The target was a BppU N-terminal domain-containing protein from Halobacillus.

Target sequence: MQTILRFRQGDTRDAIKAVLKKDGNPVNLTGKTVLFYMSNGVEGYAEVIDAAAGVVMYPVEESMTTEEGVFYAEFKVVHEDGRKSTYPNNGFIPIRVIKGVK

Starting nanobody, numbered sequentially along the chain: QVQLQESGGGSVQAGGSLKLSCAASGRSLRNVPMGWFRQAPGQDREFVATIYNNGYLDYADSVKGRFTISRDNAKNTGYLQMNSLKPEDTAVYYCAAIVLERGSGLRTSQYWGQGTQVTVSS

A model of the two together, with the target as the first chain:
């Protein structure tokens, strides 16, 4: 999973969508809780779109796009025993917020 | 602090129905995924169903089409409607939630109910 996501300041319509993968294979999210974190301090529950296919999203909130700059995001899967797995498992999701239209 | 309390268990004959409830107290679980799990004697606890914050529903293959998970956010209560019950469904049923601790960098607390017995006789 490697994307460079771009948003304009104040955007709230888009979503950060991902297929969570381990070793190139979608992760089965059945029975699991998925969390989202962004380096500007945003955190919350990710929405599970298709658990068996590893498909998740996080709706873009105004707080995510308030400041222009480059930020980093990740998803965490919380397993039934409390263990967590981070996705991408070898990096992060880079997000660029670009100044909005004047 | 969250407290989860299951109710609605009992004994039924095969083919019967039961509706389990999971009442939450201490805080609202409105945006928190809630799940049901079960454990039969001598077996590991197994996943039954989850209702996600966006309304997406996920079921174990063994119960799909027979069980329906739902919740009422105003009552802070989750439900598991179990139809067409089989002796294999006999187990203690637990509800569970993983609560994200606000402002903690994704620290979570896991809560389980005490369980309610479901017995399905042939």
């Amino acid at each position: 999973m490697q994307t460079i996501l771009r948003f304009r300041q104040g955007d709230t319509r888009d979503a950060i969508k991902a297929v969570l993968k381990k070793d190139g294979n979608p992760v089965n999210l059945t029975g699991k809780t998925v969390l989202f974190y962004m380096s500007n301090g945003v955190e919350g529950y990710a929405e599970v779109i298709d658990a068996a296919a590893g498909v998740v999203m996080y709706p873009v909130e105004e707080s995510m796009t308030t400041e222009e700059g480059v930020f980093y995001a990740e998803f965490k899967v919380v397993h039934e025993d409390g263990r967590k797995s981070t996705y991408p498992n070898n990096g992060f999701i880079p997000i660029r917020v670009i100044k909005g239209v004047k | 602090q969250v407290q989860l309390q299951e109710s609605g268990g009992g004994s039924v004959q095969a083919g019967g129905s039961l509706k389990l409830s999971c009442a939450a107290s201490g805080r609202s679980l409105r945006n928190v995924p809630m799940g049901w799990f079960r454990q039969a004697p001598g077996q590991d606890r197994e996943f039954v169903a989850t209702i996600y914050n966006n309304g997406y529903l996920d079921y174990a293959d063994s119960v799909k089409g027979r069980f329906t998970i739902s919740r009422d956010n105003a009552k802070n209560t989750g439900y598991l409607q179990m139809n067409s019950l089989k002796p294999e469904d006999t187990a203690v049923y637990y509800c569970a939630a993983i609560v994200l601790e606000r402002g903690s960098g994704l620290r979570t607390s896991q809560y389980w109910g005490q369980g309610t017995q479901v017995t399905v006789s042939s």

All structures and binding effects were predictions from computer-modelled interfaces, not measurements.

## Variant 1

N54→K + R102→Y + G103→Y was flagged as probably binding far more loosely than the starting design, which remained the incumbent. In CDR2, N54 had rested against the target's E47, while in CDR3, R102 had grazed the target's E43 and G103 had made a backbone hydrogen bond to it. The variant had no reliable pose, so its contacts could not explain the loss.

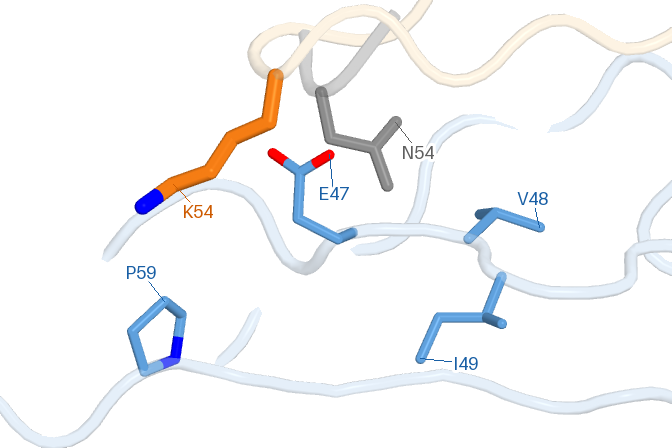
N54→K near target E47, V48, I49 and P59, with the old side chain gray, the new one orange and target residues blue. In every panel, a dashed line is a polar contact in that particular model; the text follows the consensus of the predictions, so the two can differ.

## Variant 2

With N54→K + I98→T + L106→G, predicted binding went up, and this variant became the incumbent. K54 added a backbone hydrogen bond to the target's E47, though no salt bridge appeared. In CDR3, T98 kept isoleucine's packing on target T33 and V78 but lost its backbone bond to Y45.

L106 had lain against target L35, Y37 and K76; G106 instead made backbone bonds to Y37 and K84. The binder's L100 gained contact with target L35, Y37 and E43, suggesting that removing one leucine made room for another. No mutation could be credited alone.

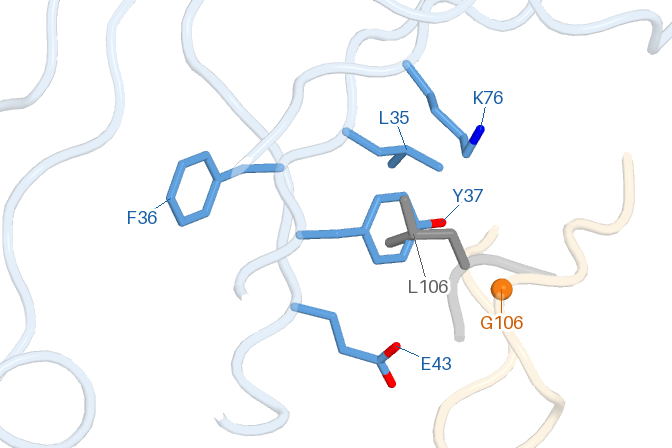
L106→G near target L35, Y37, E43 and K76.

## Variant 3

Incorporating Y52→M + N53→L was predicted to reduce affinity sharply. In CDR2, Y52 had packed on the target's V48 and hydrogen-bonded to the backbone of K32, while N53 had only brushed Y45 and E47. Methionine lacks both the ring and the hydroxyl, a plausible cost, but no dependable pose emerged to show it.

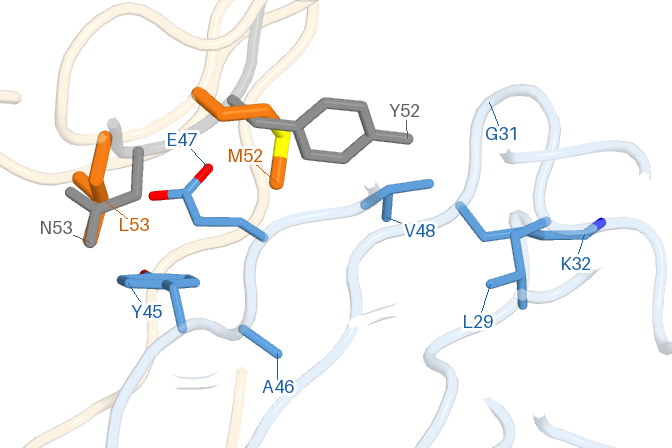
Y52→M + N53→L near target K32, Y45, E47 and V48.

## Variant 4

D58→I + R102→Y improved predicted affinity for the target, and both mutations joined the incumbent. D58, in CDR2, had made only glancing contacts, whereas isoleucine packed on the target's V48 and A51, a nonpolar patch probably better suited to hydrocarbon than to a carboxylate. Y102 exchanged arginine's hydrogen bond to the backbone of target E43 for packing on E43 and G44. Elsewhere, the binder's Y56 gained a backbone bond to target E47, while G106 lost its bonds.

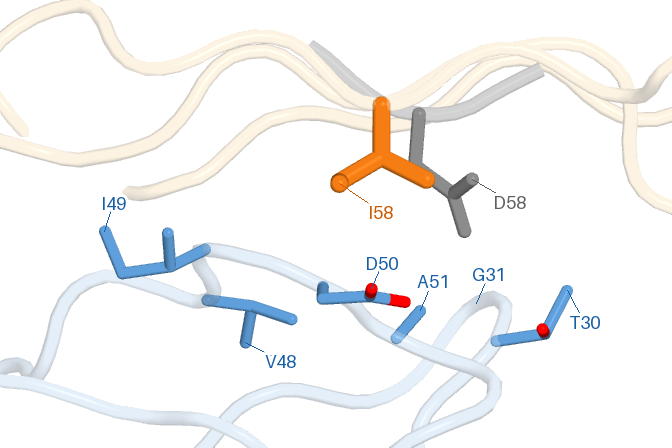
D58→I near target T30, V48 and A51.

## Variant 5

Y52→F + I58→L + G103→D was expected to weaken binding greatly. The mutations removed the hydroxyl that bonded to the target's K32 backbone, reshaped the side chain on V48 and A51, and introduced a negative charge where glycine had bonded to the acidic E43. Any of these might have hurt, but no pose was trustworthy enough to tell.

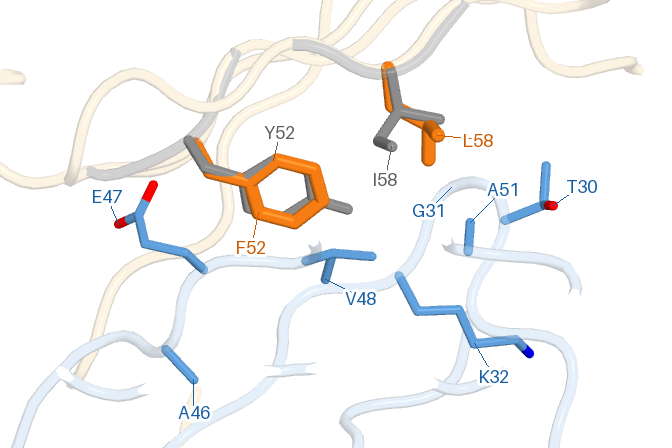
Y52→F + I58→L, laid onto the incumbent's pose, near target K32, V48 and A51.

## Variant 6

K54→P + Q110→V was flagged as probably much looser than the incumbent. Proline, which restricts the backbone and has no amide hydrogen, lost lysine's bond to the target's E47 and its packing on P59. In CDR3, Q110 had hydrogen-bonded to the backbone of target H79 and G82, which valine merely skimmed. The loss of polar anchors at both sites was a likely cause.

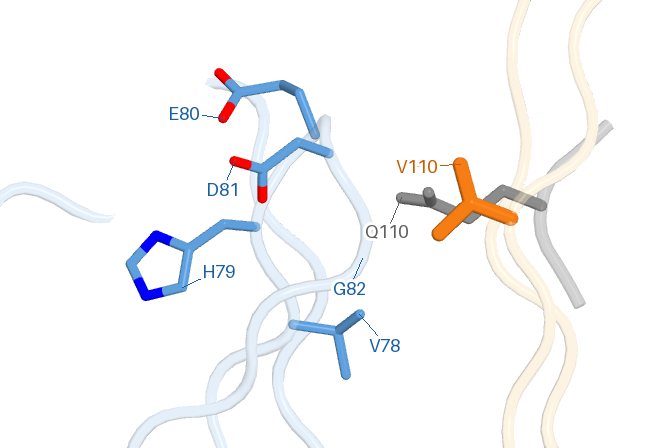
Q110→V near target V78, H79, E80 and G82.

## Variant 7

Predicted binding went down with N31→D + Y102→N. Position 31, in CDR1, went from no steady contact to a faint one with the target's Y45. The smaller N102 gave up tyrosine's packing on target E43 and G44, and the binder's Y56 lost its bond to E47. Reduced coverage may have mattered, although the added charge was not tested separately.

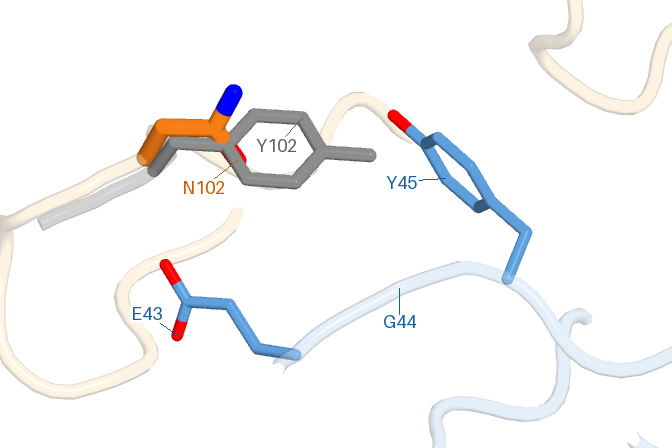
Y102→N near target E43, G44 and Y45.

## Variant 8

Incorporating I58→M + G106→R cut predicted affinity steeply. Methionine kept the target's A51 but traded V48 for T30. Where glycine had hardly touched the target, arginine packed on Y37, bonded to K84 through its backbone and formed a salt bridge with E74. It also came close to the positively charged target K76, and the binder's Y56 lost its hold on E47. These costs may have outweighed the salt bridge.

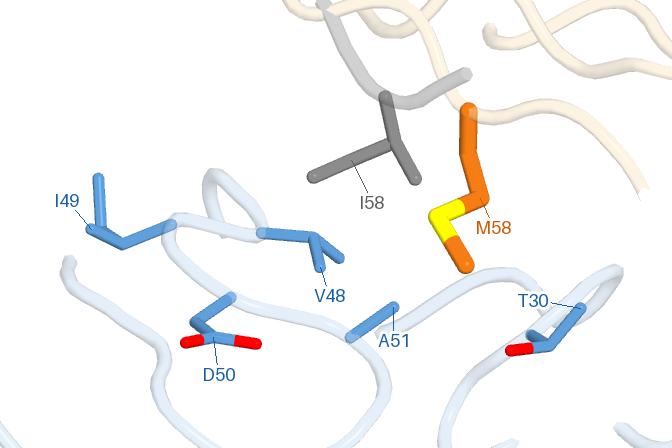
I58→M near target T30, V48 and A51.

## Variant 9

T98→Y + Y102→R greatly weakened predicted affinity for the target. Threonine had touched both T33 and V78 of the target, but tyrosine kept only T33. R102 returned to bonding with the backbone of target E43. The binder's L100 left target L35, and T108 lost its hydrogen bond to K84, as if the bulky ring at 98 had displaced the loop.

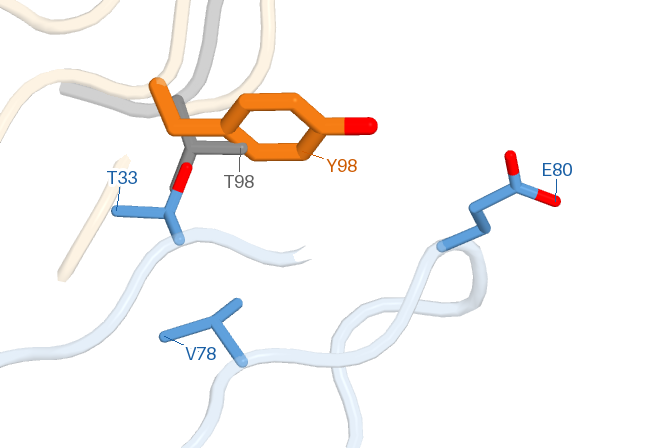
T98→Y near target T33, V78 and E80.

## Variant 10

K54→N + I58→S + T98→I was expected to weaken binding. N54 bonded to the backbone of the target's V48, but the backbone bonds from binder residues 53, 54 and 56 to E47 all disappeared. Serine lost isoleucine's packing on target V48 and A51. Since I98 kept target T33 and V78 and regained its bond to Y45, CDR2 seemed the likelier source of the loss.

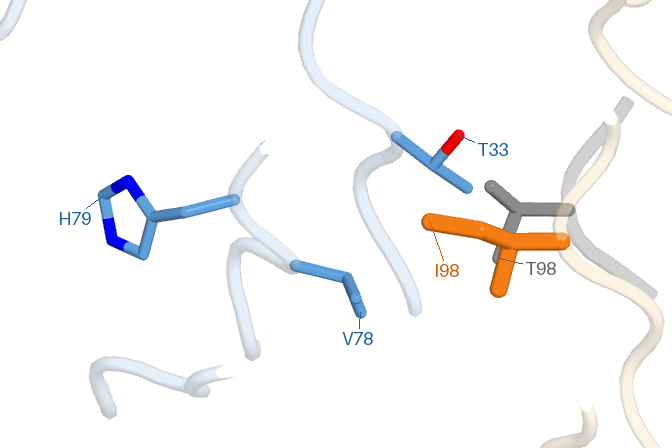
T98→I near target T33, V78 and H79.

## Variant 11

L100→F + Y102→F + G103→S was flagged as probably far looser than the incumbent. F100 kept its backbone bond to the target's Y45 and reached K84, but left E43 and G44. F102 spread onto target L35 and Y45, while S103 lost glycine's bond to E43. The binder's T108 also stopped packing on target K84. The new aromatic contacts apparently did not compensate for the rearranged loop.

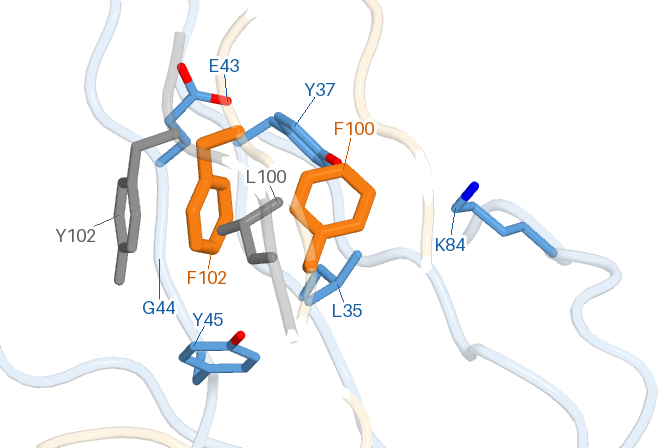
L100→F + Y102→F near target L35, Y37, E43, Y45 and K84.

## Variant 12

With Y56→W + G103→Y, predicted binding stayed about level, and the incumbent was kept. Tryptophan reproduced tyrosine's packing on the target's E47, I49 and M57 and its backbone bond to E47. Y103 preserved the backbone bond to target E43 and added packing there. Both positions evidently had room for a larger side chain, so glycine was not essential at 103.

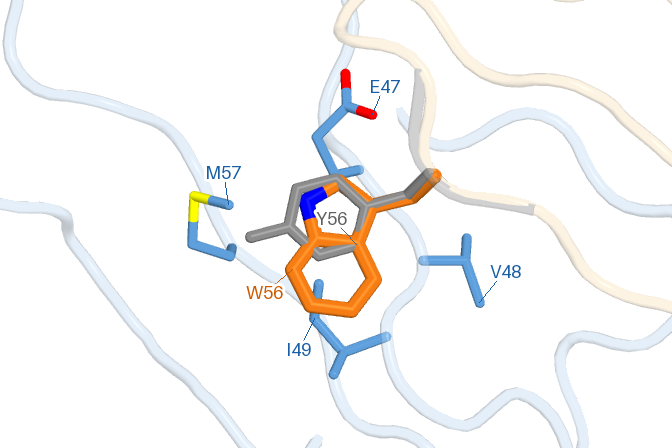
Y56→W near target E47, I49 and M57.

## Variant 13

Incorporating T98→V + Y102→R left predicted affinity essentially unaltered, and neither mutation was carried forward. Valine, close to threonine in shape, packed on the target's T33 and V78 and made a backbone bond to Y45. R102 again bonded to the backbone of target E43. This variant differed from variant 9 only at position 98, which tied that large loss to tyrosine, probably through its size.

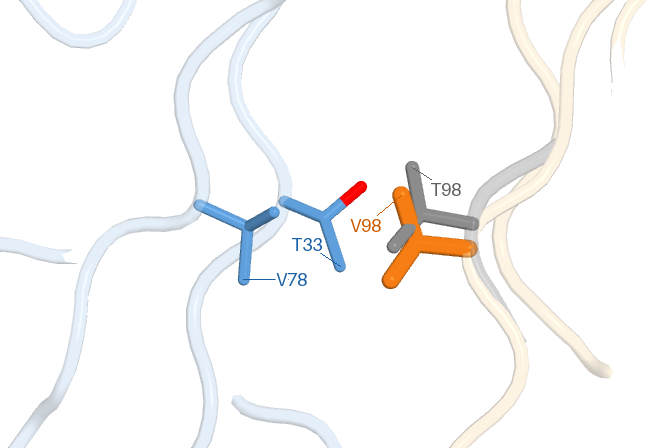
T98→V near target T33 and V78.

## Variant 14

Y52→F + K54→N + V99→I markedly weakened predicted affinity for the target. F52 still packed on the target's V48 but could not bond to the K32 backbone. With N54, the backbone bonds from CDR2 to target E47 vanished again. Position 99, in CDR3, only brushed target Y45 before and after. Every replacement of Y52 had accompanied a large loss, suggesting that its hydroxyl mattered, though none was tested alone.

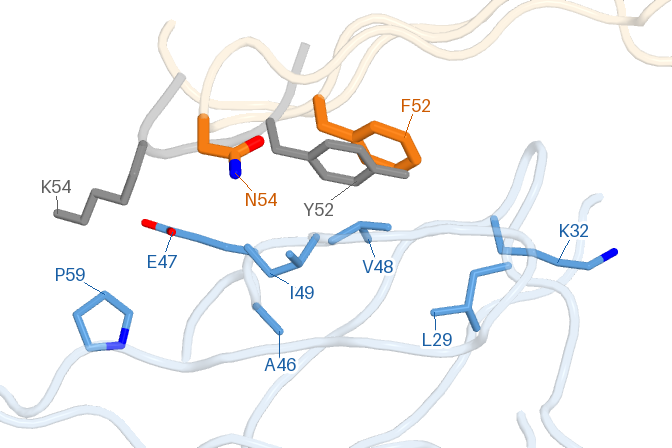
Y52→F + K54→N near target K32, E47, V48 and P59.

## Variant 15

K54→N + I58→S + T108→V was expected to weaken binding. As in variant 10, CDR2 lost its backbone bonds to the target's E47, and position 58 lost its packing on V48 and A51. In CDR3, V108 gave up threonine's hydrogen bond to target K84 while adding contact with L35 and V78. The similar outcomes pointed to the shared CDR2 mutations and left valine's effect uncertain.

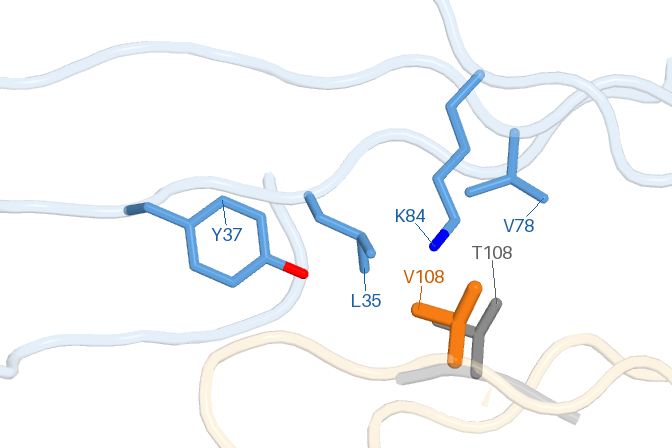
T108→V near target L35, V78 and K84.

## Variant 16

Y56→F + G106→A was flagged as probably looser than the incumbent. F56 kept the packing on the target's E47, I49 and M57 but lost the backbone bond to E47, presumably an indirect effect of removing the hydroxyl. A106 gained packing on target Y37 and a backbone bond to K84, which did not rescue the pair.

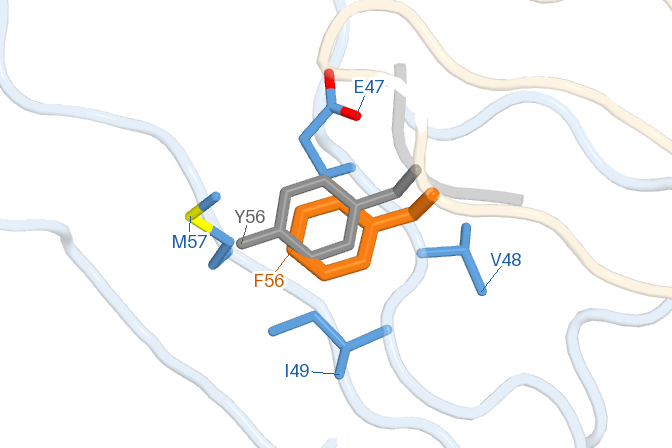
Y56→F near target E47, I49 and M57.

## Variant 17

Predicted binding fell with G55→N + Y56→F. Glycine had lightly touched the target's E47, and asparagine found no steady partner. F56 again kept its packing without the backbone bond, and the binder's K54 lost its grip on E47, although N53 gained a side-chain bond there. Glycine adopts backbone angles that most residues disfavor, so replacing it may have strained the CDR2 turn.

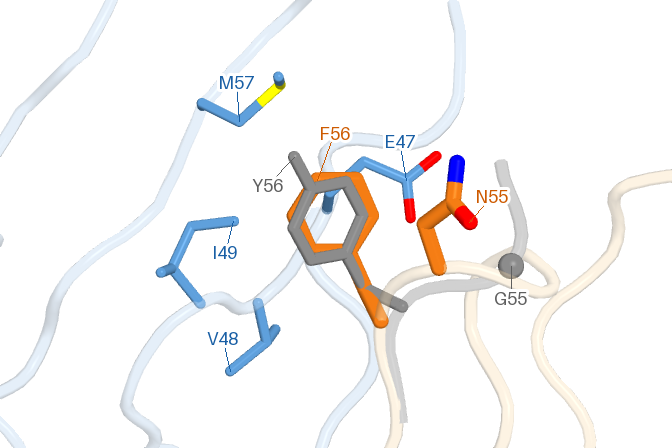
G55→N + Y56→F near target E47, I49 and M57.

## Variant 18

Incorporating N53→D + G55→K + T108→I was predicted to reduce affinity. N53 had packed on the target's Y45 and made a backbone bond to E47; aspartate lost both and put a negative charge near that glutamate. K55 made no lasting contact, and I108 packed on target K84 without threonine's hydrogen bond. Repulsion and lost polar contacts were both plausible causes.

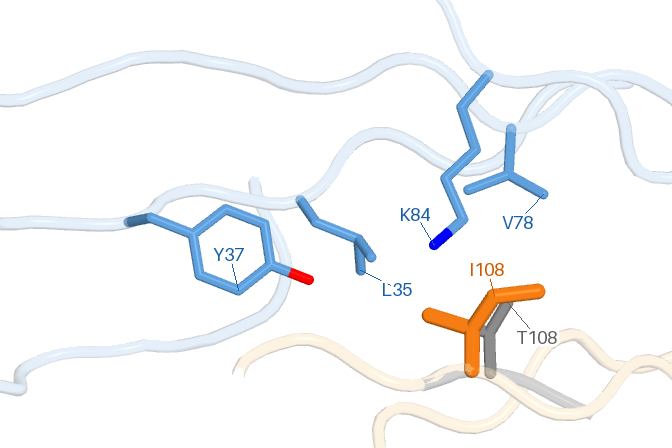
T108→I near target L35, V78 and K84.

## The final design

The best design overall was variant 4, carrying N54→K + D58→I + I98→T + R102→Y + L106→G. It was predicted to bind far better than the starting nanobody, with moderate confidence in the modelled interface.

Final sequence: QVQLQESGGGSVQAGGSLKLSCAASGRSLRNVPMGWFRQAPGQDREFVATIYNKGYLIYADSVKGRFTISRDNAKNTGYLQMNSLKPEDTAVYYCAATVLEYGSGGRTSQYWGQGTQVTVSS

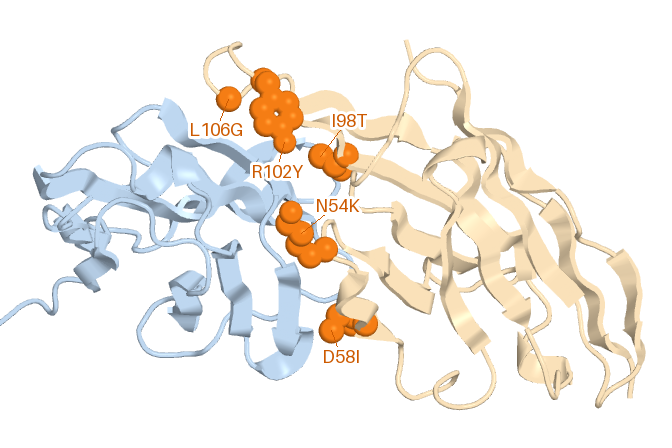
The final complex, with the target pale blue, the binder pale orange and the mutated side chains as orange spheres.

The predictions favored a binder that followed the target's strand from E43 to I49 with backbone hydrogen bonds and packed closely on either side. In CDR2, that meant tyrosine at 52 reaching the target's K32 backbone, and N53, K54 and tyrosine or tryptophan at 56 holding E47. They also favored glycine at 55 and isoleucine at 58, against target V48 and A51.

In CDR3, they favored compact threonine or valine at 98 against target T33 and V78, leucine at 100 across L35, Y37 and Y45, and glycine at 106. Tyrosine or arginine served at 102, and glycine or tyrosine at 103, with the backbone bond to target E43 intact. Polar T108 and Q110 anchored the loop to target K84 and the backbone of H79 and G82.

The clearest thing to avoid was a bulky ring at 98. On evidence from combined mutations only, the predictions also disfavored removing the hydroxyl at 52, proline at 54, phenylalanine at 56 or 100, and like charges near the target's E43, E47 or K76.